# Antibody edits at the surface of regulator of ribonuclease activity B

The target is regulator of ribonuclease activity B from Pseudoalteromonas atlantica, and the binder is an antibody Fv, numbered sequentially along each chain.

Target sequence: MSTEEQAEWFEFNQETVEALIEDGSDSTKPHTIEYHFAGDDFDVLEKAAVDAFKAGFEVGDAEELMLDDGGTIFCFDAVVERLLDVDLINADTVKLLAIAQKQNVQFDGWGTYFIES

Starting design: VH: EVQLVQSGAEVKKPGASVKVSCKASGYTFTIYWMHWVRQAPGQGLEWIGGINPRNGKTYYRRKFQGRVTMTADTSTSTVYMELSSLRSEDTAVYYCARPNWIRPGPGGPPAYWGQGTLVTVSS VL: DVQVTQSPSSLSASVGDRVTITCRSSQSLLYSNGRNYLSWYLHKPGKAPQLLIYDASNRASGVPDRFSGSGSGTDFTLTISSLQPEDFATYYCLQYYYVPWTFGQGTKVEIK

Folding the sequences together gives this model.
């Protein structure tokens, strides 16, 4: 895992959390944070899902997605309930980037619902 | 208040191109995907594609591949959809729409919609 | 492409009636995160579509309690418990799991 890649994710995480709060998402409520993984090998991605489960995340089986160009990619989400707090999301990101590096799969970031106050 | 304001109606001839704009306000433009959906007269809703304004990544429905281009201008918080080689069946109201959540890939289902732009293709 | 098929294509109803519309997907929309990527929209001529239900069962902000969604996997239902005058419209389901995203063909709810 490169320290440059991790620093880029920390910057993204801070910008995104700040934007959600500034736009009015209720930072006092837990958000469902969904971290996205992708790869081109189903069995390898399933190993990453097992590692994410062992790290305390809710996960399901890897799912196949068809790309618009006819190609195939596999994906899963690692899901957790967190306050919308950059320190918590950065801590998750460190764990999940380590899993992605170990298993040679792609960590694609995260998403959540906007929660109105 | 989330607002999506689209450019005005267009009349085009077959074979021409049209570029519809969608100006966003009331939220942080770069953290949500923007989708385009159309409705032809007497027809249902049809998803065209979407764009991530942060990095310019796009997904297009296959039937529009090669004819549609979506771009974003973060300095003006505006998304554009250009459709080329227009045909009479491209006559429709075109909507831009933004989801109510962030998600990798195209994001969640559209929740906030522009007012629509009528594009008429006639000879 | 994943097809979603609505039933019925149209119906006539009176104010106060319970209305049920179904949407069937050619592939499962249940993702590994436990969510069903199926939403419902209300659309009136001359107006933008309105999101009613997302993830099969969650009401969008500002949507009245009379609208509810249910179902999982391939079979989904929108229920309007007591139809109001403003509910006469065309309703669409949307699957947003597989690219390309696809709408159902629509269900027109008309006044009886």

The target's site is rich in acidic residues. It spans a helical face from Phe12 to Asp23, strands bearing Glu34, Asp77 and Asp108 to Tyr113, and loops that include Glu63 to Asp68 and Phe114. All structures and outcomes here are computed, not measured. Each mutant is built on and compared with the incumbent, the best design so far.

## 1. Heavy-chain I102T

The I102T mutant is predicted to keep the starting design's affinity. In CDR-H3, Ile102 rests against target Leu20 and Gly111 and pairs backbones with Thr112. Threonine keeps the pairing and trades the packing for another hydrogen bond to that backbone, apparently an even exchange. The edit is not kept.

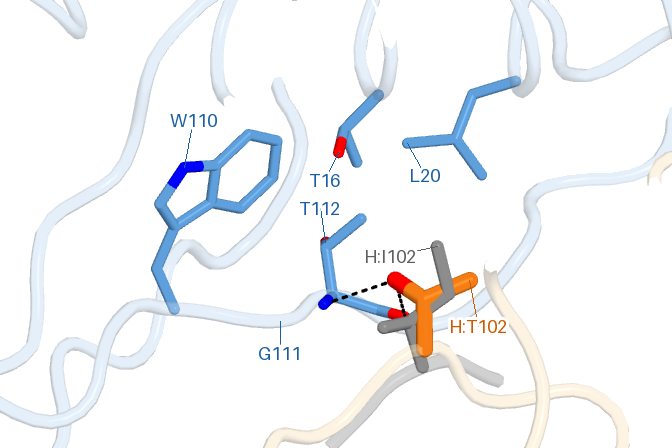
Heavy-chain I102T near target Leu20, Gly111 and Thr112, with the old side chain gray, the new one orange and target residues blue. Here and below, any dashes link polar atoms that lie close in one sampled model; the text follows the consensus of the predictions, so the two can differ.

## 2. Heavy-chain N100F

With N100F, the modelled binder probably binds less readily. CDR-H3 Asn100 shares a backbone hydrogen bond with target Phe114, whereas phenylalanine only grazes Asp23 and the binder shifts position. The ring may be too bulky for the original arrangement. The incumbent stays.

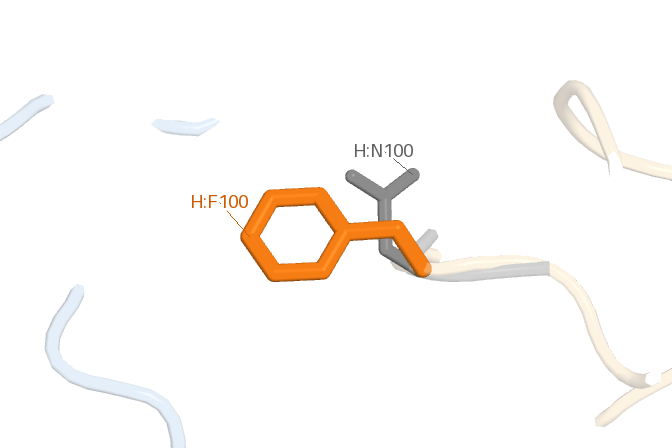
Heavy-chain N100F, with the old binder superimposed on the new pose.

## 3. Light-chain Y98K

Under Y98K, predicted affinity is essentially unchanged. CDR-L3 Tyr98 has no consistent target contact, while lysine lies against target Leu65 and Met66. Losses elsewhere, including heavy-chain Arg54 against target Phe12, may offset this gain. The edit is dropped.

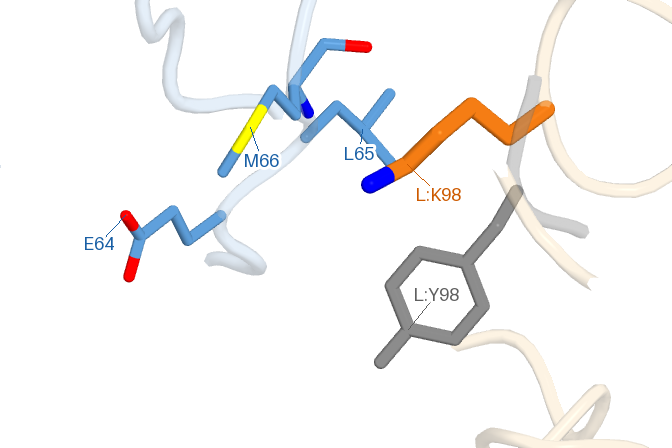
Light-chain Y98K beside target Glu64, Leu65 and Met66.

## 4. Heavy-chain W101A

One would expect the W101A mutant to bind far more tightly than the incumbent. Alanine, like tryptophan, meets target Tyr113 from CDR-H3. Its neighbours gain packing, Asn100 with target Tyr113 and Ile102 with target Trp110, although Ile102 leaves target Leu20. Removing the large indole plausibly lets the loop settle against the strand. This mutant becomes the incumbent.

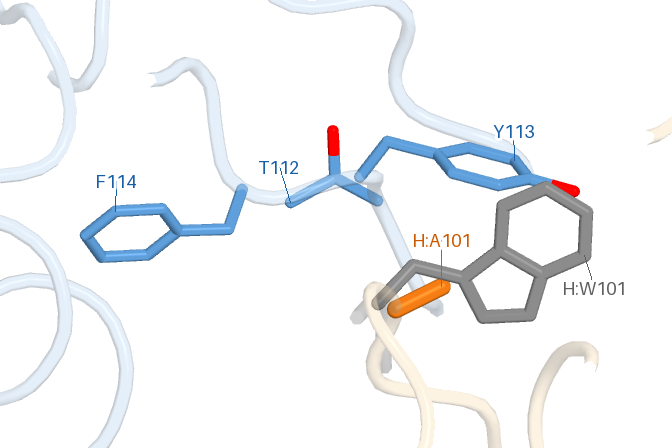
Heavy-chain W101A beside target Thr112, Tyr113 and Phe114.

## 5. Heavy-chain I102N

The I102N mutant is predicted to lose a great deal of affinity. Isoleucine covers target Trp110, Gly111 and Thr112 and pairs backbones with Thr112. Asparagine replaces all this with a hydrogen bond to the Thr112 backbone. Unlike isoleucine and threonine it lacks beta-branching, which may help hold a strand-like conformation. The edit is rejected.

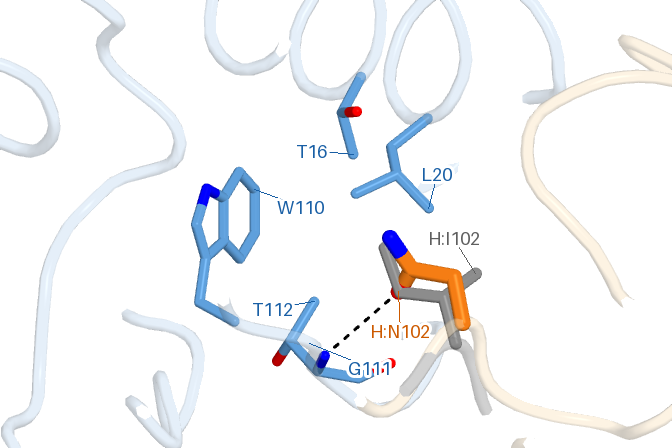
Heavy-chain I102N beside target Trp110, Gly111 and Thr112.

## 6. Light-chain R35K

Carrying R35K, the binder is predicted to bind less readily. Lysine preserves the CDR-L1 salt bridge to target Glu34 but loses arginine's packing against Glu34 and Tyr113. The backbone bond from heavy-chain Asn100 to target Phe114 also disappears. Arginine's flat guanidinium group seems to supply useful shape as well as charge, and it stays.

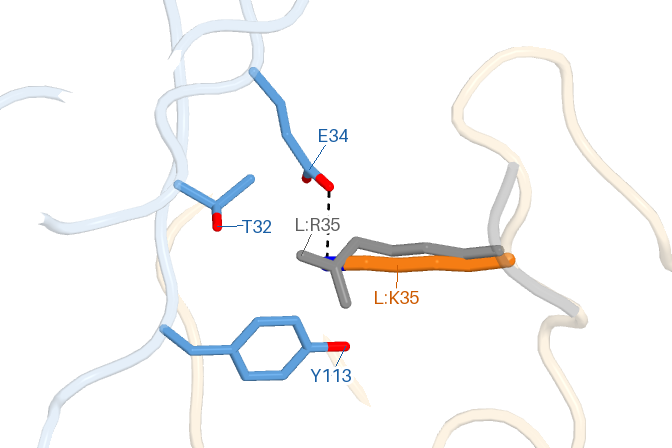
Light-chain R35K beside target Thr32, Glu34 and Tyr113.

## 7. Heavy-chain R54Y

Under R54Y, computed affinity moves downward. CDR-H2 Arg54 lies against target Phe12 and hydrogen-bonds to Thr16, while tyrosine merely brushes Phe12 and Glu15. A flexible cation probably suits this acidic helix better than a rigid, neutral ring. The incumbent stands.

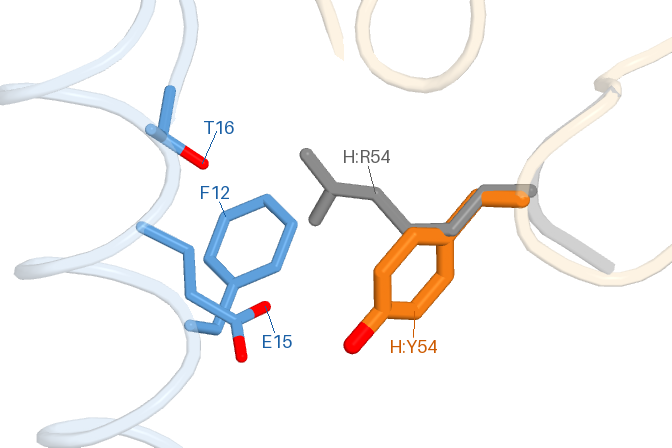
Heavy-chain R54Y beside target Phe12, Glu15 and Thr16.

## 8. Heavy-chain T28H

One would expect the T28H mutant to bind about as tightly as the incumbent. CDR-H1 Thr28 already touches target Ala19 and hydrogen-bonds to Asp23. Histidine does both and adds packing and a hydrogen bond to Glu22, so the contacts do not explain the lack of gain. Threonine is retained.

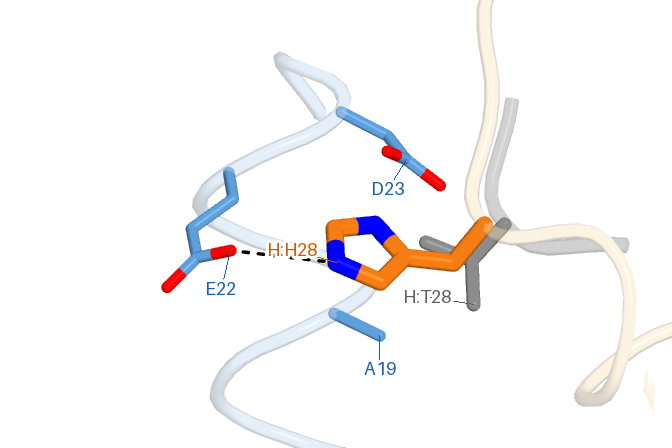
Heavy-chain T28H beside target Ala19, Glu22 and Asp23.

## 9. Heavy-chain I31F and I102N

The mutant combining I31F and I102N is predicted to lose affinity heavily. In the incumbent, CDR-H1 Ile31 contacts target Ala19 and Leu20, and heavy-chain Ile102 lies along the strand. The mutant cannot be placed reliably, so its contacts are unknown. I102N alone causes a large loss, leaving the effect of I31F unresolved. Neither edit is kept.

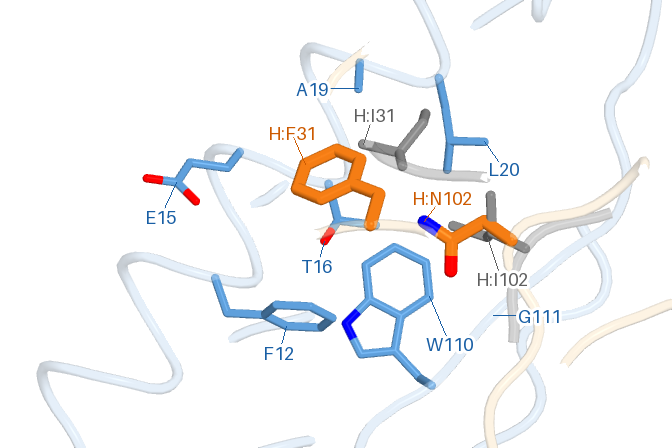
Heavy-chain I31F and I102N with target Ala19, Leu20, Trp110 and Gly111.

## 10. Light-chain Y31H

With Y31H, the modelled binder binds much as before. CDR-L1 Tyr31 hydrogen-bonds to target His36 and Asp77 and nestles among Glu63, Cys75, Phe76 and Asp77. The smaller histidine touches only Asp77, but new contacts between light-chain Ser32 and target Glu63 may compensate. The incumbent is unchanged.

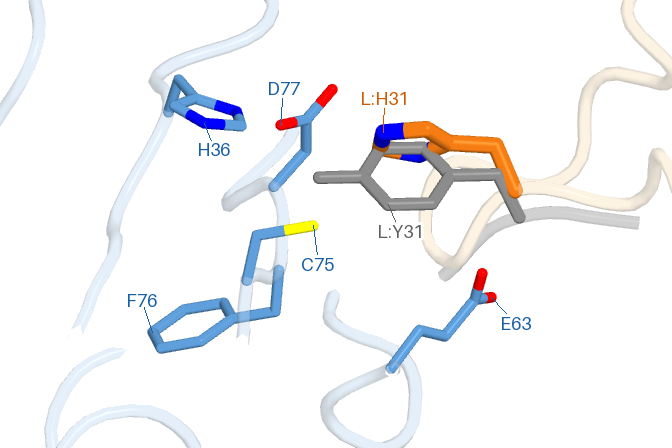
Light-chain Y31H among target His36, Glu63, Cys75, Phe76 and Asp77.

## 11. Light-chain Y97K

Under Y97K, predicted affinity moves upward. CDR-L3 Tyr97 only skims target Glu63, Glu64 and Leu65, whereas lysine forms a salt bridge with Glu63. The backbone of light-chain Ser32 also gains a hydrogen bond to that glutamate. Turning a marginal contact into a charge pair likely explains the gain, and the edit is carried forward.

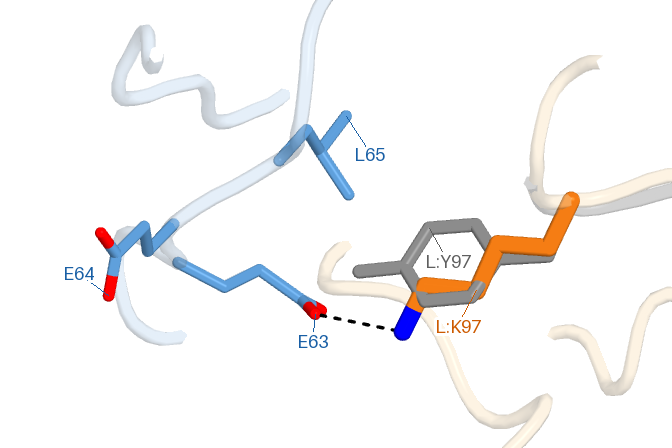
Light-chain Y97K beside target Glu63, Glu64 and Leu65.

## 12. Heavy-chain I102T and G107Q

One would expect the mutant with I102T and G107Q to bind slightly more tightly. Threonine again exchanges packing for an extra hydrogen bond to target Thr112 while preserving the backbone pairing. Further along CDR-H3, glutamine lightly touches target Leu65 and Met66, where glycine has no lasting contact. I102T alone is neutral in an earlier background and G107Q is untested alone, so neither can take the credit. Both enter the incumbent.

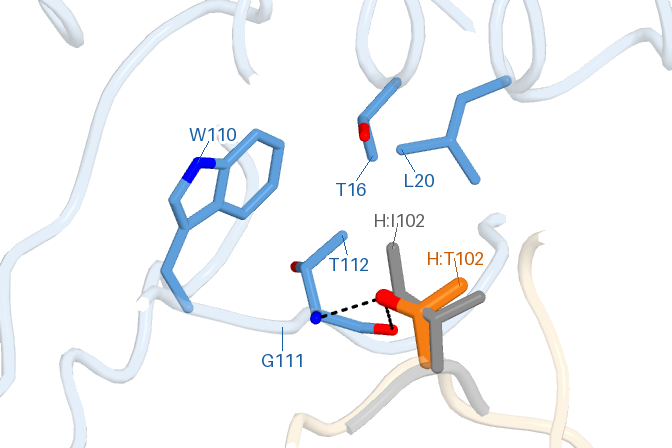
Heavy-chain I102T near target Trp110, Gly111 and Thr112.

## 13. Heavy-chain Y27K and Y32D

The mutant with Y27K and Y32D is predicted to lose affinity sharply. Both CDR-H1 tyrosines make only faint contact, Tyr27 with target Asp23 and Tyr32 with target Leu20 and Phe114. Lysine reaches target Ala19, Glu22 and Asp23, while aspartate finds no stable partner. Heavy-chain Ile31 loses its packing on the helix, and heavy-chain Arg54 its salt bridge to target Glu15. The tyrosines may support the loop's shape, but their effects cannot be separated. Both edits are discarded.

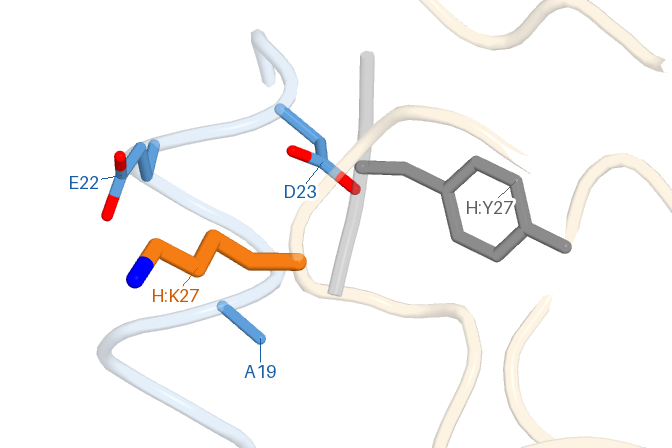
Heavy-chain Y27K near target Ala19, Glu22 and Asp23, with the old binder superimposed on the new pose.

## 14. Heavy-chain N100H

With N100H, the binder is predicted to bind less readily. Asparagine sits against target Tyr113 and bonds backbone to backbone with Phe114, while histidine scarcely reaches either. Heavy-chain Thr102 also loses its extra bond to target Thr112. As with phenylalanine, a ring here appears to disturb the backbone alignment. Asparagine stays.

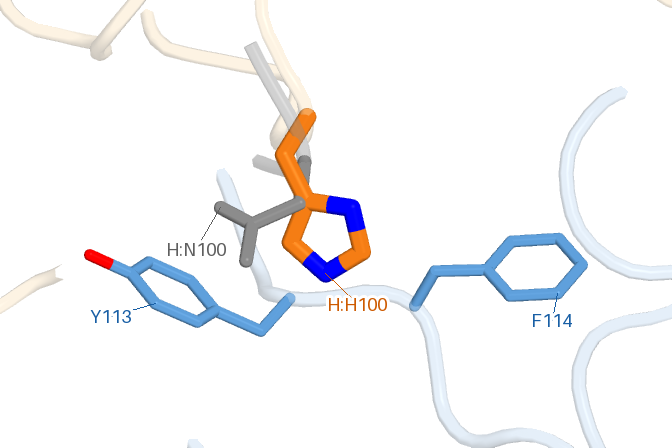
Heavy-chain N100H beside target Tyr113 and Phe114.

## 15. Light-chain S32T

Under S32T, computed affinity moves slightly downward. Threonine retains this CDR-L1 serine's contacts with target Gly60, Phe76 and Asp77 and adds Ala62 and Glu63. However, light-chain Tyr31 leaves target Glu63, heavy-chain Pro104 leaves target His36, and the salt bridge to target Glu15 is lost. These losses may outweigh the local gain. The edit is not adopted.

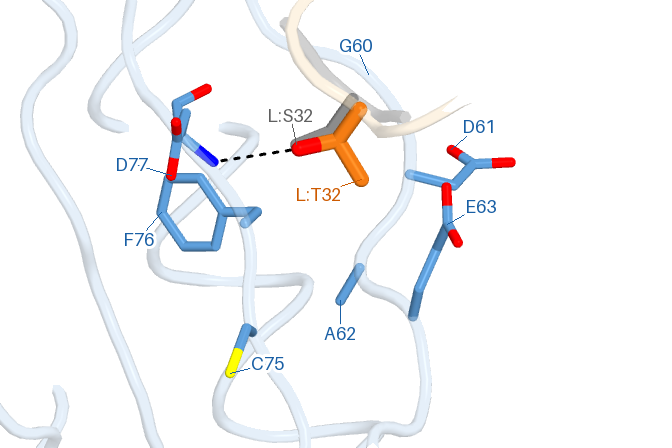
Light-chain S32T among target Gly60, Ala62, Glu63, Phe76 and Asp77.

## 16. Heavy-chain P106V

One would expect the P106V mutant to bind far more weakly. Proline rests on target Met66, whereas valine makes no persistent contact. Elsewhere in CDR-H3, Asn100 loses target Tyr113 and Phe114, and Arg103 loses its salt bridge to target Glu34. Proline's constrained backbone probably organizes the whole loop. The incumbent stands.

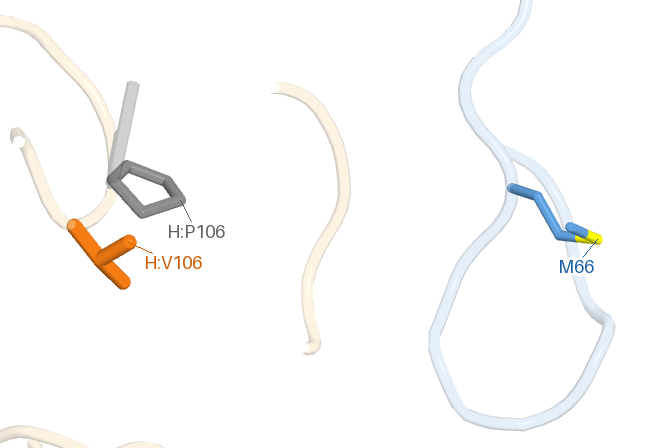
Heavy-chain P106V beside target Met66.

## What this target wants from a binder

The best design is mutant 12, carrying heavy-chain W101A, I102T and G107Q and light-chain Y97K. Its interface is confidently modelled, and its predicted binding is far stronger than the starting design's.

Final design: VH: EVQLVQSGAEVKKPGASVKVSCKASGYTFTIYWMHWVRQAPGQGLEWIGGINPRNGKTYYRRKFQGRVTMTADTSTSTVYMELSSLRSEDTAVYYCARPNATRPGPQGPPAYWGQGTLVTVSS VL: DVQVTQSPSSLSASVGDRVTITCRSSQSLLYSNGRNYLSWYLHKPGKAPQLLIYDASNRASGVPDRFSGSGSGTDFTLTISSLQPEDFATYYCLQYKYVPWTFGQGTKVEIK

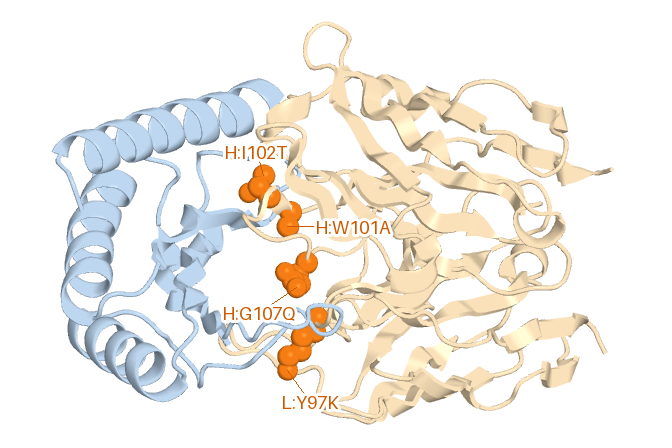
The final complex, with the target pale blue, the binder pale orange and side chains changed from the start as orange spheres.

The predictions favor a CDR-H3 whose backbone pairs with target Thr112 and Phe114. On the heavy chain, that means asparagine at 100, a small residue at 101, beta-branched isoleucine or threonine at 102, and proline at 106. Against the target helix, they favor heavy-chain Arg54 and undisturbed packing by Ile31, while position 28 accepts threonine or histidine.

On the light chain, they favor cations facing the target's acids: Arg35 at target Glu34, where lysine falls short, and Lys97 at target Glu63. Position 31 accepts tyrosine or histidine, and serine has a slight edge over threonine at 32.

On the heavy chain, the predictions argue against rings at 100, tryptophan at 101, asparagine at 102, valine at 106, tyrosine at 54, and Y27K combined with Y32D. Extra contacts at an edited position often bring no predicted gain, so an edit is best judged by its effect on the whole interface.